Student: The target is a bacterial RidA family protein: MKEIIVSDLPAPNGHYSHAVVFNGAAYLSGILPMGVKPEDSVKAQFKAVFDVIEKILSECGSDLNQVVNCRIYIADLKDWPEINALYAERFGAHKPARVVVPVKELHFGYRLEVELMAAV

The starting binder is a nanobody: EVQLVESGGGVVQPGGSLRLSCAASGFTFSKYHLYWYRQAAGIERELIASISTKGVASYVDSVKGRFTISRDNSENTMYLQMNSLRAEDTGLYYCAAYRMTEEKLDFYWGQGTLVTVSS

Predicted complex (target, then binder):
């Protein structure tokens, strides 16, 4: 089992790794939008989350086409249509297992957070 | 008081070079992840380069190989060396400093410095 910390991202701000690789799979921590404010557009926040996810996946020897399941937490159900469209555009032809979960709030007031796992 | 002040922007011909500086004060510079963003007229600002607290740089594809981000923690200053400039690089360039802990999010922006690449 290998704990992954990506050196060109902000270090984890708690007791977790960016990802853990075990038995041919990468398990990513929940990723909040890094480098954008909670007040920035949903589009900017989505891009920030998935740009970070792609960096973590690359460090694990994976990419978005290898994502097995994707869990999306959203703070406002009204954002769901826009997030769904951005999601479909980002994954293209690949269709991971997915759930979208509305939550009461996300840390610091962010609009979305994503966790996923991918084949390595 | 937290301040980020960009400088070094100007008018330059295609193929030319500029070096941007971002002088920081009012926070512990070495603990912050640093960014350069740019904003062309009529579009959202875009991240173009970042540098971690450990000095590890990252770039978007459109600037990779042409731009170099660096930081000098002793001078509380971040730099962006821009080479082989193109018309598409024209825009307002912002520095930003970012730190998230379990308890707080700090995200500071400068006012921007204008870069114009014109033939």
């Amino acid at each position: 089992m290998k704990e992954i910390i990506v050196s060109d991202l902000p270090a984890p701000n708690g007791h977790y790794s960016h990802a853990v690789v075990f038995n041919g799979a990468a398990y990513l921590s929940g990723i909040l939008p890094m480098g954008v404010k909670p007040e920035d557009s949903v589009k900017a926040q989505f891009k920030a989350v998935f740009d970070v996810i792609e960096k973590i996946l690359s460090e694990c020897g994976s990419d978005l086409n290898q994502v097995v399941n994707c869990r999306i937490y959203i703070a406002d159900l009204k954002d769901w249509p826009e997030i769904n469209a951005l999601y479909a555009e980002r994954f293209g032809a690949h269709k991971p297992a997915r759930v979208v979960v509305p939550v009461k709030e996300l840390h610091f007031g962010y609009r979305l957070e994503v966790e996923l796992m991918a084949a390595v | 008081e937290v301040q980020l002040v960009e400088s070094g922007g100007g008018v330059v011909q295609p193929g030319g070079s500029l070096r941007l500086s971002c002088a920081a004060s009012g926070f512990t510079f070495s603990k912050y992840h640093l960014y350069w963003y740019r904003q062309a007229a009529g579009i959202e600002r875009e991240l173009i380069a970042s540098i971690s607290t450990k000095g590890v740089a990252s770039y978007v594809d459109s600037v990779k190989g042409r731009f170099t981000i660096s930081r000098d923690n002793s001078e509380n200053t971040m730099y962006l060396q821009m080479n082989s400039l193109r018309a598409e690089d024209t825009g307002l360039y912002y520095c930003a400093a970012y730190r998230m802990t379990e308890e707080k999010l700090d995200f500071y922006w400068g006012q921007g410095t204008l870069v114009t690449v014109s033939s």

How does it sit?

Tutor: Numbering runs sequentially along each chain, without an antibody scheme. The binder mostly meets loops. Its CDR1 and CDR2 cover the target's Ser7 to Pro10, also reaching Gly35 and Lys55. CDR3 lies across target Asn13, Gly35 to Pro38, Phe108 and Tyr110, while the framework adds hydrogen bonds and a salt bridge from its Arg45 to target Asp40. Every structure and binding effect here is computed, not measured.

Student: The first trial is Lys104→Tyr, at a CDR3 position that only grazes target Phe108. Would that be expected to raise or lower binding?

Tutor: Neither; predicted binding is about unchanged. Tyrosine also just grazes Phe108, suggesting a peripheral position. The starting design remains the parent sequence, the best so far, on which each trial builds.

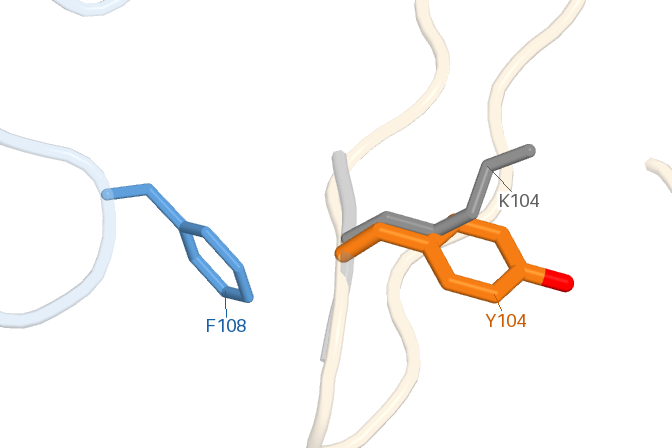
Lys104→Tyr beside target Phe108, with the old side chain gray, the new one orange and the target blue. The close-ups each come from a single predicted structure, whose polar contacts are dashed; the text counts only contacts that most of the models share.

Student: Is Val56→Leu/Tyr98→Ser/Lys104→Phe worth pursuing? Val56 rests on target Ser7 and Asp8, Tyr98 on Pro10 and Gly35, and Lys104 skims Phe108.

Tutor: No, it is predicted to bind far worse, and cannot be placed reliably. Losing the ring at 98 may remove important packing, but the three effects can't be separated.

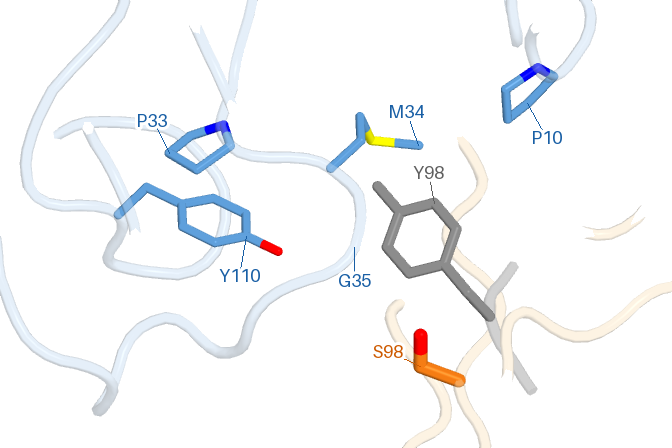
Tyr98→Ser near target Pro10, Met34 and Gly35.

Student: I need a binder at least as good as the parent sequence. Does Met100→Arg clear that bar? The methionine, in CDR3, lies against target Asn13, Leu32, Phe108 and Tyr110.

Tutor: Yes, and surpasses it in predicted binding, becoming the parent sequence. Arg100 keeps the Leu32 and Phe108 contacts, loses Tyr110, and hydrogen-bonds to Asn13 through its backbone. Its long hydrocarbon stem probably stands in for methionine, and the new bond may help, though that doesn't require arginine's charge.

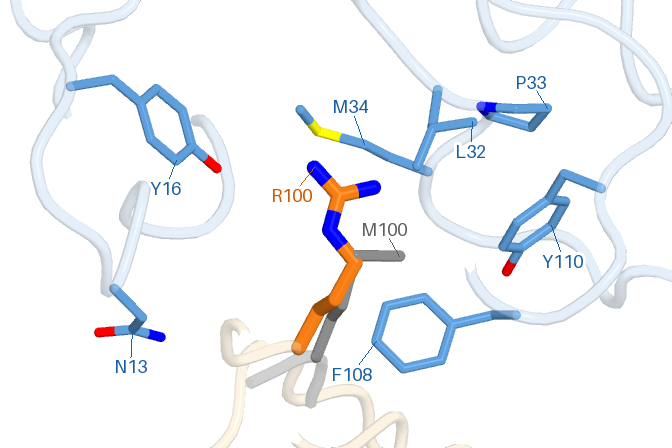
Met100→Arg among target Asn13, Leu32, Phe108 and Tyr110.

Student: Would Tyr98→Trp/Arg100→Met/Lys104→Tyr be expected to raise or lower binding? Tyr98 now rests on target Pro10, Arg100 meets Asn13, Leu32 and Phe108, and Lys104 remains marginal.

Tutor: Lower it, according to the prediction. Trp98 adds target Met34 and Gly35, Met100 keeps the backbone bond and regains Tyr110, and Tyr104 only brushes Phe108. Binder Ser58 loses its contact with target Asp8, but the contacts don't readily explain the decline.

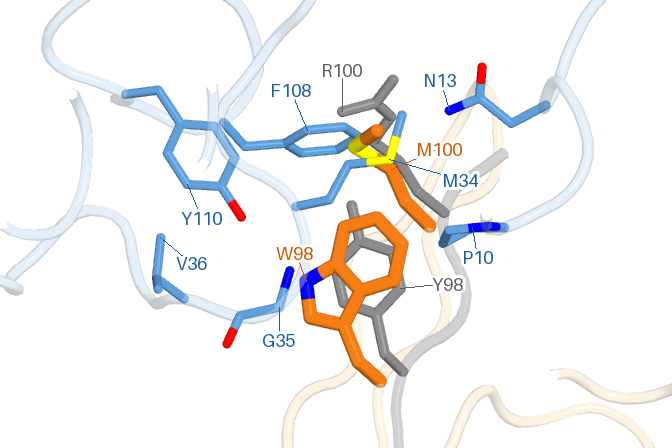
Arg100→Met and Tyr98→Trp with target Pro10, Asn13, Met34 and Phe108.

Student: Is Tyr98→Trp/Arg99→Leu/Lys104→Tyr worth pursuing? Beside Tyr98's contact with target Pro10, Arg99 scarcely reaches Asn13, and Lys104 scarcely reaches Phe108.

Tutor: No, modelled binding is far worse, with no dependable arrangement of the complex. Changing neighbouring residues might reshape CDR3, but there are no trustworthy contacts to confirm that.

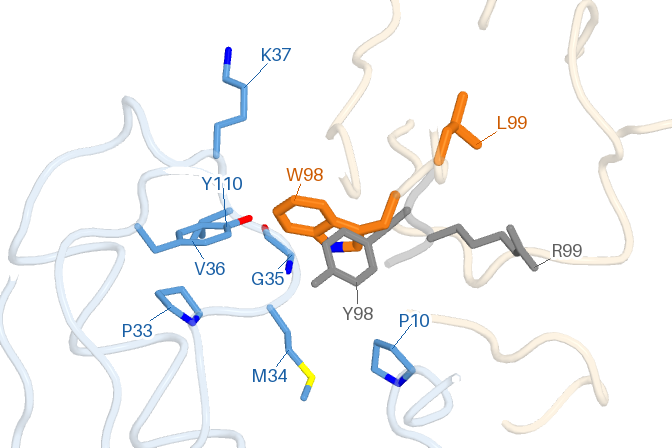
Tyr98→Trp and Arg99→Leu laid onto the parent's pose, near target Pro10, Gly35 and Tyr110.

Student: Does Glu103→Trp at least match the parent sequence? This CDR3 glutamate hardly touches target Phe108.

Tutor: No, it falls far short in the prediction. Tryptophan gains no real contact with Phe108, and binder Thr101 comes off target Asn13. The bulky ring may disturb the loop while offering nothing in return.

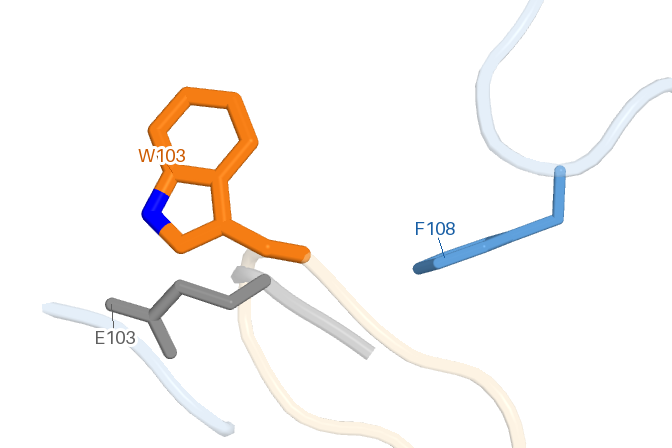
Glu103→Trp beside target Phe108.

Student: Would Tyr98→Trp alone, enlarging the ring on target Pro10, be predicted to raise or lower binding?

Tutor: It is expected to lower it greatly; the binder finds no convincing position. With binder Arg100 and Phe107 present, the larger ring may lack room.

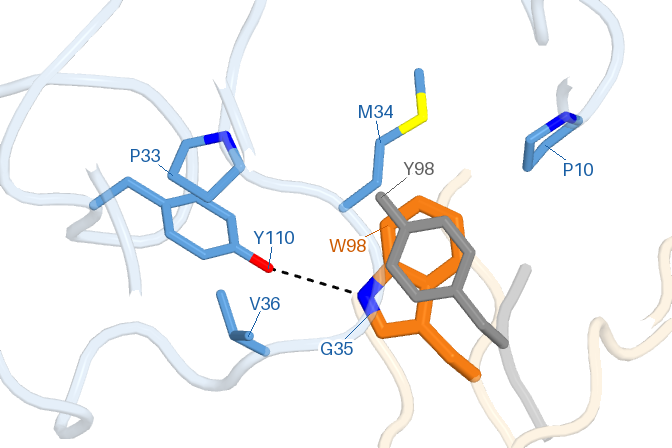
Tyr98→Trp near target Pro10, Met34, Val36 and Tyr110.

Student: Is Tyr98→Trp/Arg99→Leu/Phe107→Ser promising? Tyr98 sits on target Pro10, Arg99 grazes Asn13, and Phe107, late in CDR3, covers Gly35, Val36 and Lys37.

Tutor: No, it is expected to bind far worse, and its placement is uncertain. Shrinking residue 107 doesn't rescue tryptophan in a loop carrying Leu99 and Arg100.

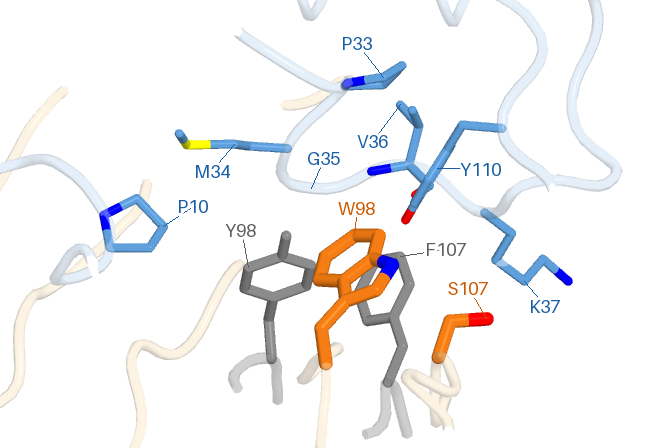
Tyr98→Trp and Phe107→Ser laid onto the parent's pose, by target Pro10 and Gly35 to Lys37.

Student: Does Tyr98→Trp/Arg100→Met/Phe107→Ser clear the parent's bar? On the target, Tyr98 touches Pro10, Arg100 meets Asn13, Leu32 and Phe108, and Phe107 spans Gly35 to Lys37.

Tutor: Yes, it is predicted to bind better, and becomes the parent sequence. Trp98 lies against target Pro10, Met34 and Gly35, and hydrogen-bonds to Tyr110 and the Val36 backbone. Met100 keeps the contacts arginine made, while Ser107 only skims target Val36 and Lys37.

Student: Why would tryptophan work here?

Tutor: Plausibly the small serine lets it settle into hydrogen-bonding position: the earlier variant with Trp98, Met100 and Phe107 lacks those bonds. Yet Trp98 and Ser107 fare badly alongside Leu99 and Arg100, so the credit belongs to the combination.

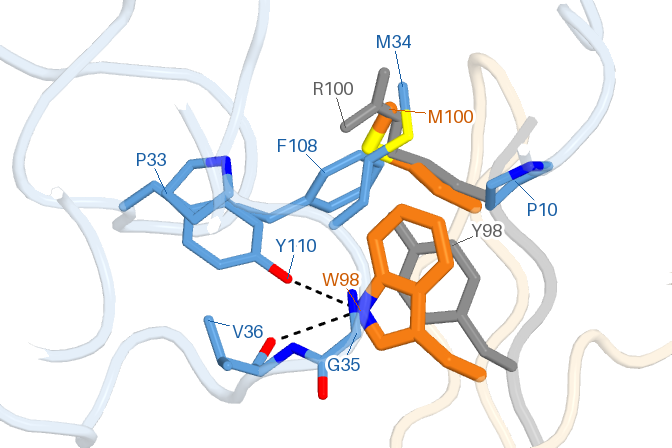
Tyr98→Trp and Arg100→Met among target Pro10, Val36, Phe108 and Tyr110.

Student: Is Trp98→Asn expected to raise or lower binding? It replaces the ring that touches target Pro10, Met34 to Val36, and Tyr110.

Tutor: Lower it sharply, as modelled, leaving no reliable fit. Asparagine can form hydrogen bonds, but is probably too small to bridge those loops or replace the ring's broad surface.

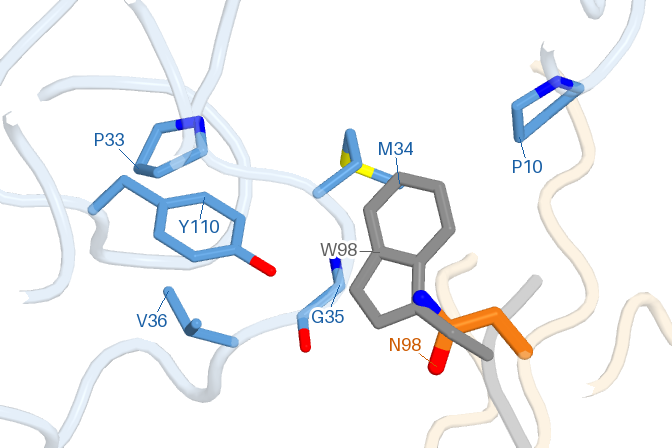
Trp98→Asn near target Pro10, Met34, Val36 and Tyr110.

Student: Is Glu102→Thr worth pursuing? This CDR3 glutamate rests on target Gly14, and its backbone hydrogen-bonds to target His107.

Tutor: No, computed binding is far worse, with no settled placement. Threonine branches close to the backbone and may disfavor the loop shape behind that bond; losing glutamate's reach or charge could also matter.

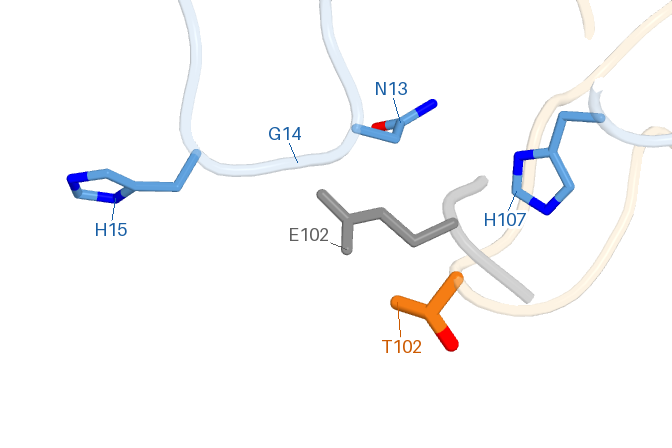
Glu102→Thr laid onto the parent's pose, near target Gly14 and His107.

Student: Does Tyr35→Arg/Glu102→Ala/Ser107→Thr measure up to the parent sequence? Tyr35, in CDR1, lies on target Gly35, Glu102 meets Gly14 and His107, and Ser107 brushes Val36 and Lys37.

Tutor: No, it is predicted to fall far short, and no clear complex emerges. Arginine may cover the exposed glycine backbone less well than a flat ring, and Glu102 is lost again, but neither effect is isolated.

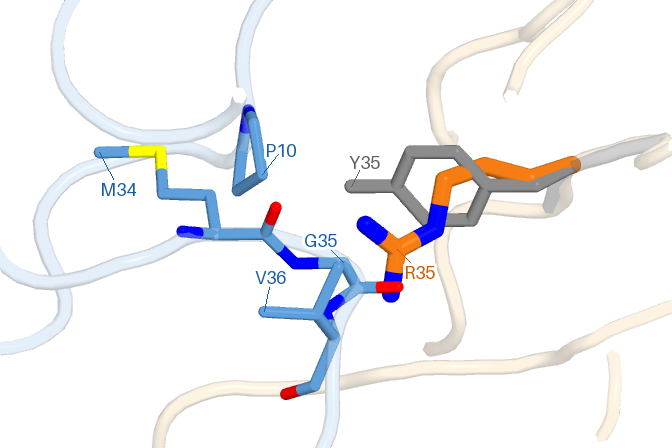
Tyr35→Arg laid onto the parent's pose, near target Pro10 and Gly35.

Student: Would Tyr35→Trp, putting a different ring on target Gly35, be expected to raise or lower binding?

Tutor: It is predicted to lower it substantially. Trp35 keeps Gly35 and adds target Pro10, but binder Trp98 loses its hydrogen bonds to target Val36 and Tyr110. The tryptophans probably compete for the same space, so an added contact costs better ones.

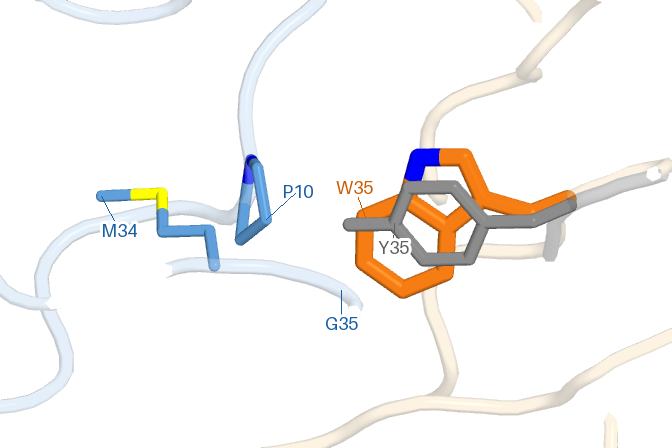
Tyr35→Trp with target Pro10, Met34 and Gly35.

Student: Is His33→Trp/Thr101→Tyr/Lys104→Phe worth following up? His33, in CDR1, sits against target Leu9 and Pro10; in CDR3, Thr101 touches target Asn13 and Lys104 grazes Phe108.

Tutor: No, predicted binding is far weaker, without a credible placement. Larger rings could crowd the existing contacts at 33 or 101, though the responsible substitution is unknown.

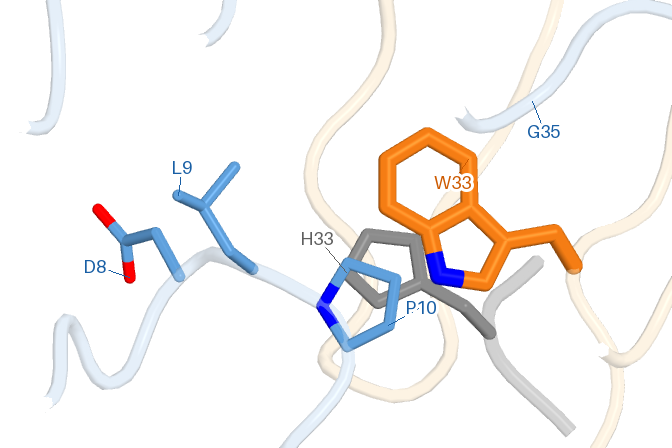
His33→Trp near target Asp8, Leu9 and Pro10.

Student: Does Ser58→Met/Glu102→Asp/Ser107→Arg clear the bar? Ser58, in CDR2, hydrogen-bonds to target Lys55, Glu102 meets Gly14 and His107, and Ser107 skims Val36 and Lys37.

Tutor: No, expected binding falls far short, and the geometry is unresolved. Any of them could contribute: methionine lacks serine's hydroxyl, aspartate shortens the reach at 102, and arginine brings bulk and positive charge toward target Lys37.

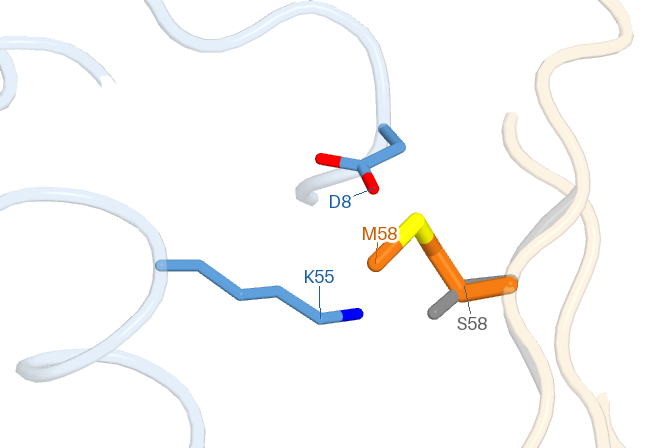
Ser58→Met laid onto the parent's pose, near target Asp8 and Lys55.

Student: Is His33→Phe/Val56→Gly/Ala57→Arg predicted to raise or lower binding? His33 contacts target Leu9 and Pro10; in CDR2, Val56 covers target Ser7 and Asp8, and Ala57 just reaches Asp8.

Tutor: Lower it considerably, as computed. Phe33 adds target Asp8, but Gly56 hardly touches it and Arg57 makes no lasting contact. Binder Met100 gains target Tyr110, while Thr101 loses Asn13. Stripping away valine's packing and loosening CDR2 may outweigh the gains.

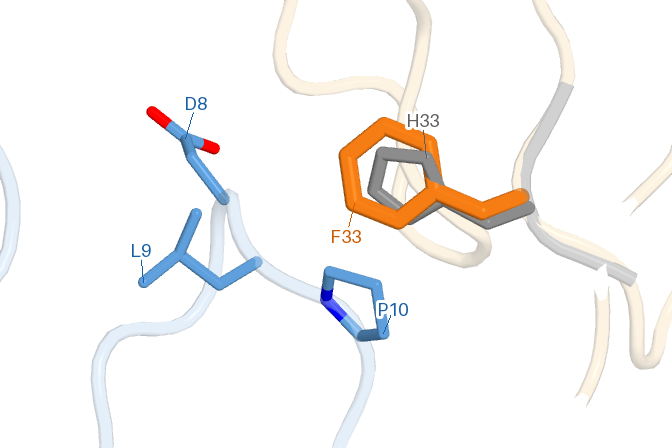
His33→Phe against target Asp8, Leu9 and Pro10.

Student: Is Trp98→Tyr/Arg99→Tyr/Ser107→Phe worth pursuing? Trp98 has its packing and its bonds to target Val36 and Tyr110, Arg99 has no stable partner, and Ser107 grazes Val36 and Lys37.

Tutor: No, it is modelled to bind worse. Tyr98 keeps the packing without those bonds, Tyr99 brushes target Asn13, and Phe107 again covers Gly35 to Lys37. Binder Glu102 gains a hydrogen bond to the target's His15 backbone, but Arg45 loses its salt bridge to Asp40. The lost polar contacts may tip the balance.

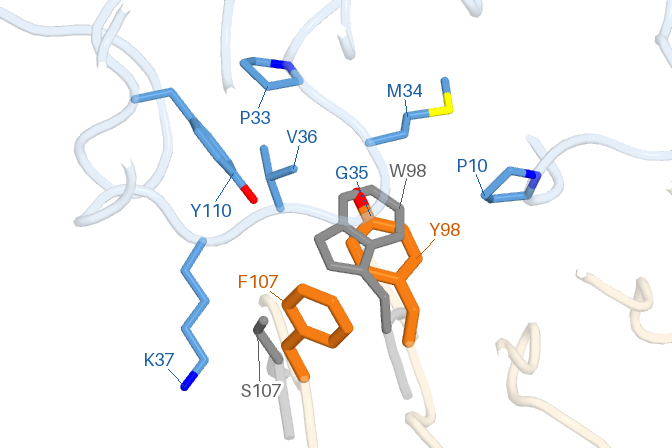
Trp98→Tyr and Ser107→Phe near target Pro10, Val36, Lys37 and Tyr110.

Student: Does Ser50→Asp/Glu103→Tyr/Ser107→Glu at least equal the parent sequence? All touch the target only lightly: Ser50, in CDR2, at Lys55, Glu103 at Phe108, and Ser107 at Val36 and Lys37.

Tutor: No, it falls far below in predicted binding, with no trustworthy pose. Nearby target lysines don't guarantee salt bridges, and partly burying new acids may be costly. A ring at 103 is also suspect, given the tryptophan result there.

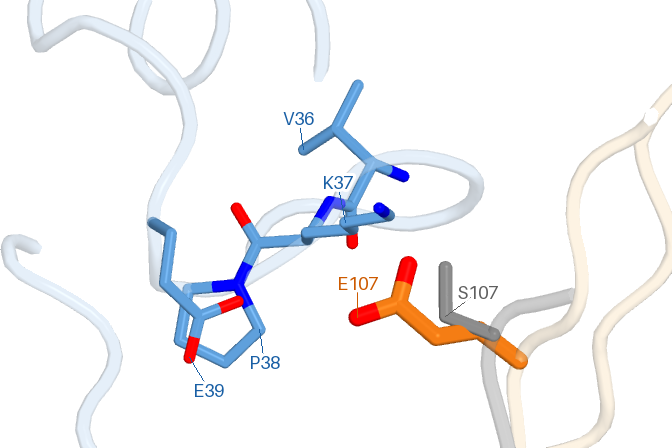
Ser107→Glu laid onto the parent's pose, near target Val36 to Glu39.

Student: Would Ser52→Lys be expected to raise or lower binding? This CDR2 serine hydrogen-bonds to the target's Ser7 backbone and rests against Asp8.

Tutor: The predicted effect is a large drop, and the binder has no well-defined position. Although lysine could attract target Asp8, it is probably too long for a spot where a small hydroxyl meets the backbone.

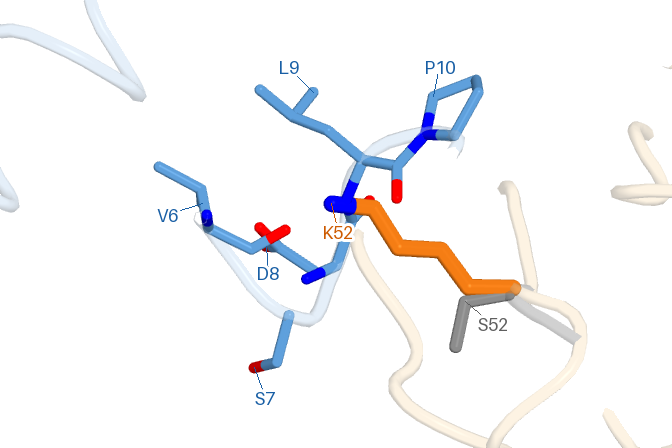
Ser52→Lys laid onto the parent's pose, near target Ser7 and Asp8.

Student: Which design is best overall?

Tutor: The one carrying Tyr98→Trp/Phe107→Ser relative to the start, with position 100 back at methionine. It is predicted to bind far better than the starting design, with a confidently modelled interface. Its sequence is: EVQLVESGGGVVQPGGSLRLSCAASGFTFSKYHLYWYRQAAGIERELIASISTKGVASYVDSVKGRFTISRDNSENTMYLQMNSLRAEDTGLYYCAAWRMTEEKLDSYWGQGTLVTVSS

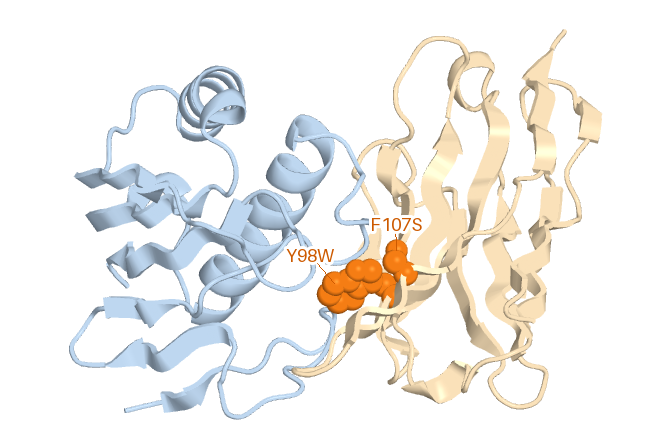
The whole final complex, with the target pale blue, the binder pale orange and the side chains that differ from the start as orange spheres.

Student: What does this target want from a binder?

Tutor: The predictions favor tryptophan at binder position 98, bridging target Pro10, Met34 to Val36, and Tyr110, in the company of a small Ser107 and Met100. Position 100 suits a long, flexible side chain against target Leu32 and Phe108, with arginine favored only alongside Tyr98. They also favor keeping Tyr35 on target Gly35, the small hydroxyl of Ser52 at target Ser7, and Glu102 by target Gly14 and His107. Binder His33, Val56 and Leu105 supply further packing, and Tyr37, Glu44, Arg45 and Ser58 supply polar contacts, though none of these is tested alone.

They disfavor small residues at 98, tryptophan at 35 or 103, lysine at 52 and threonine at 102. Above all, they argue against adding bulk without considering its neighbours: the same Trp98 is strongly unfavorable in one loop sequence and central to the best modelled interface in another.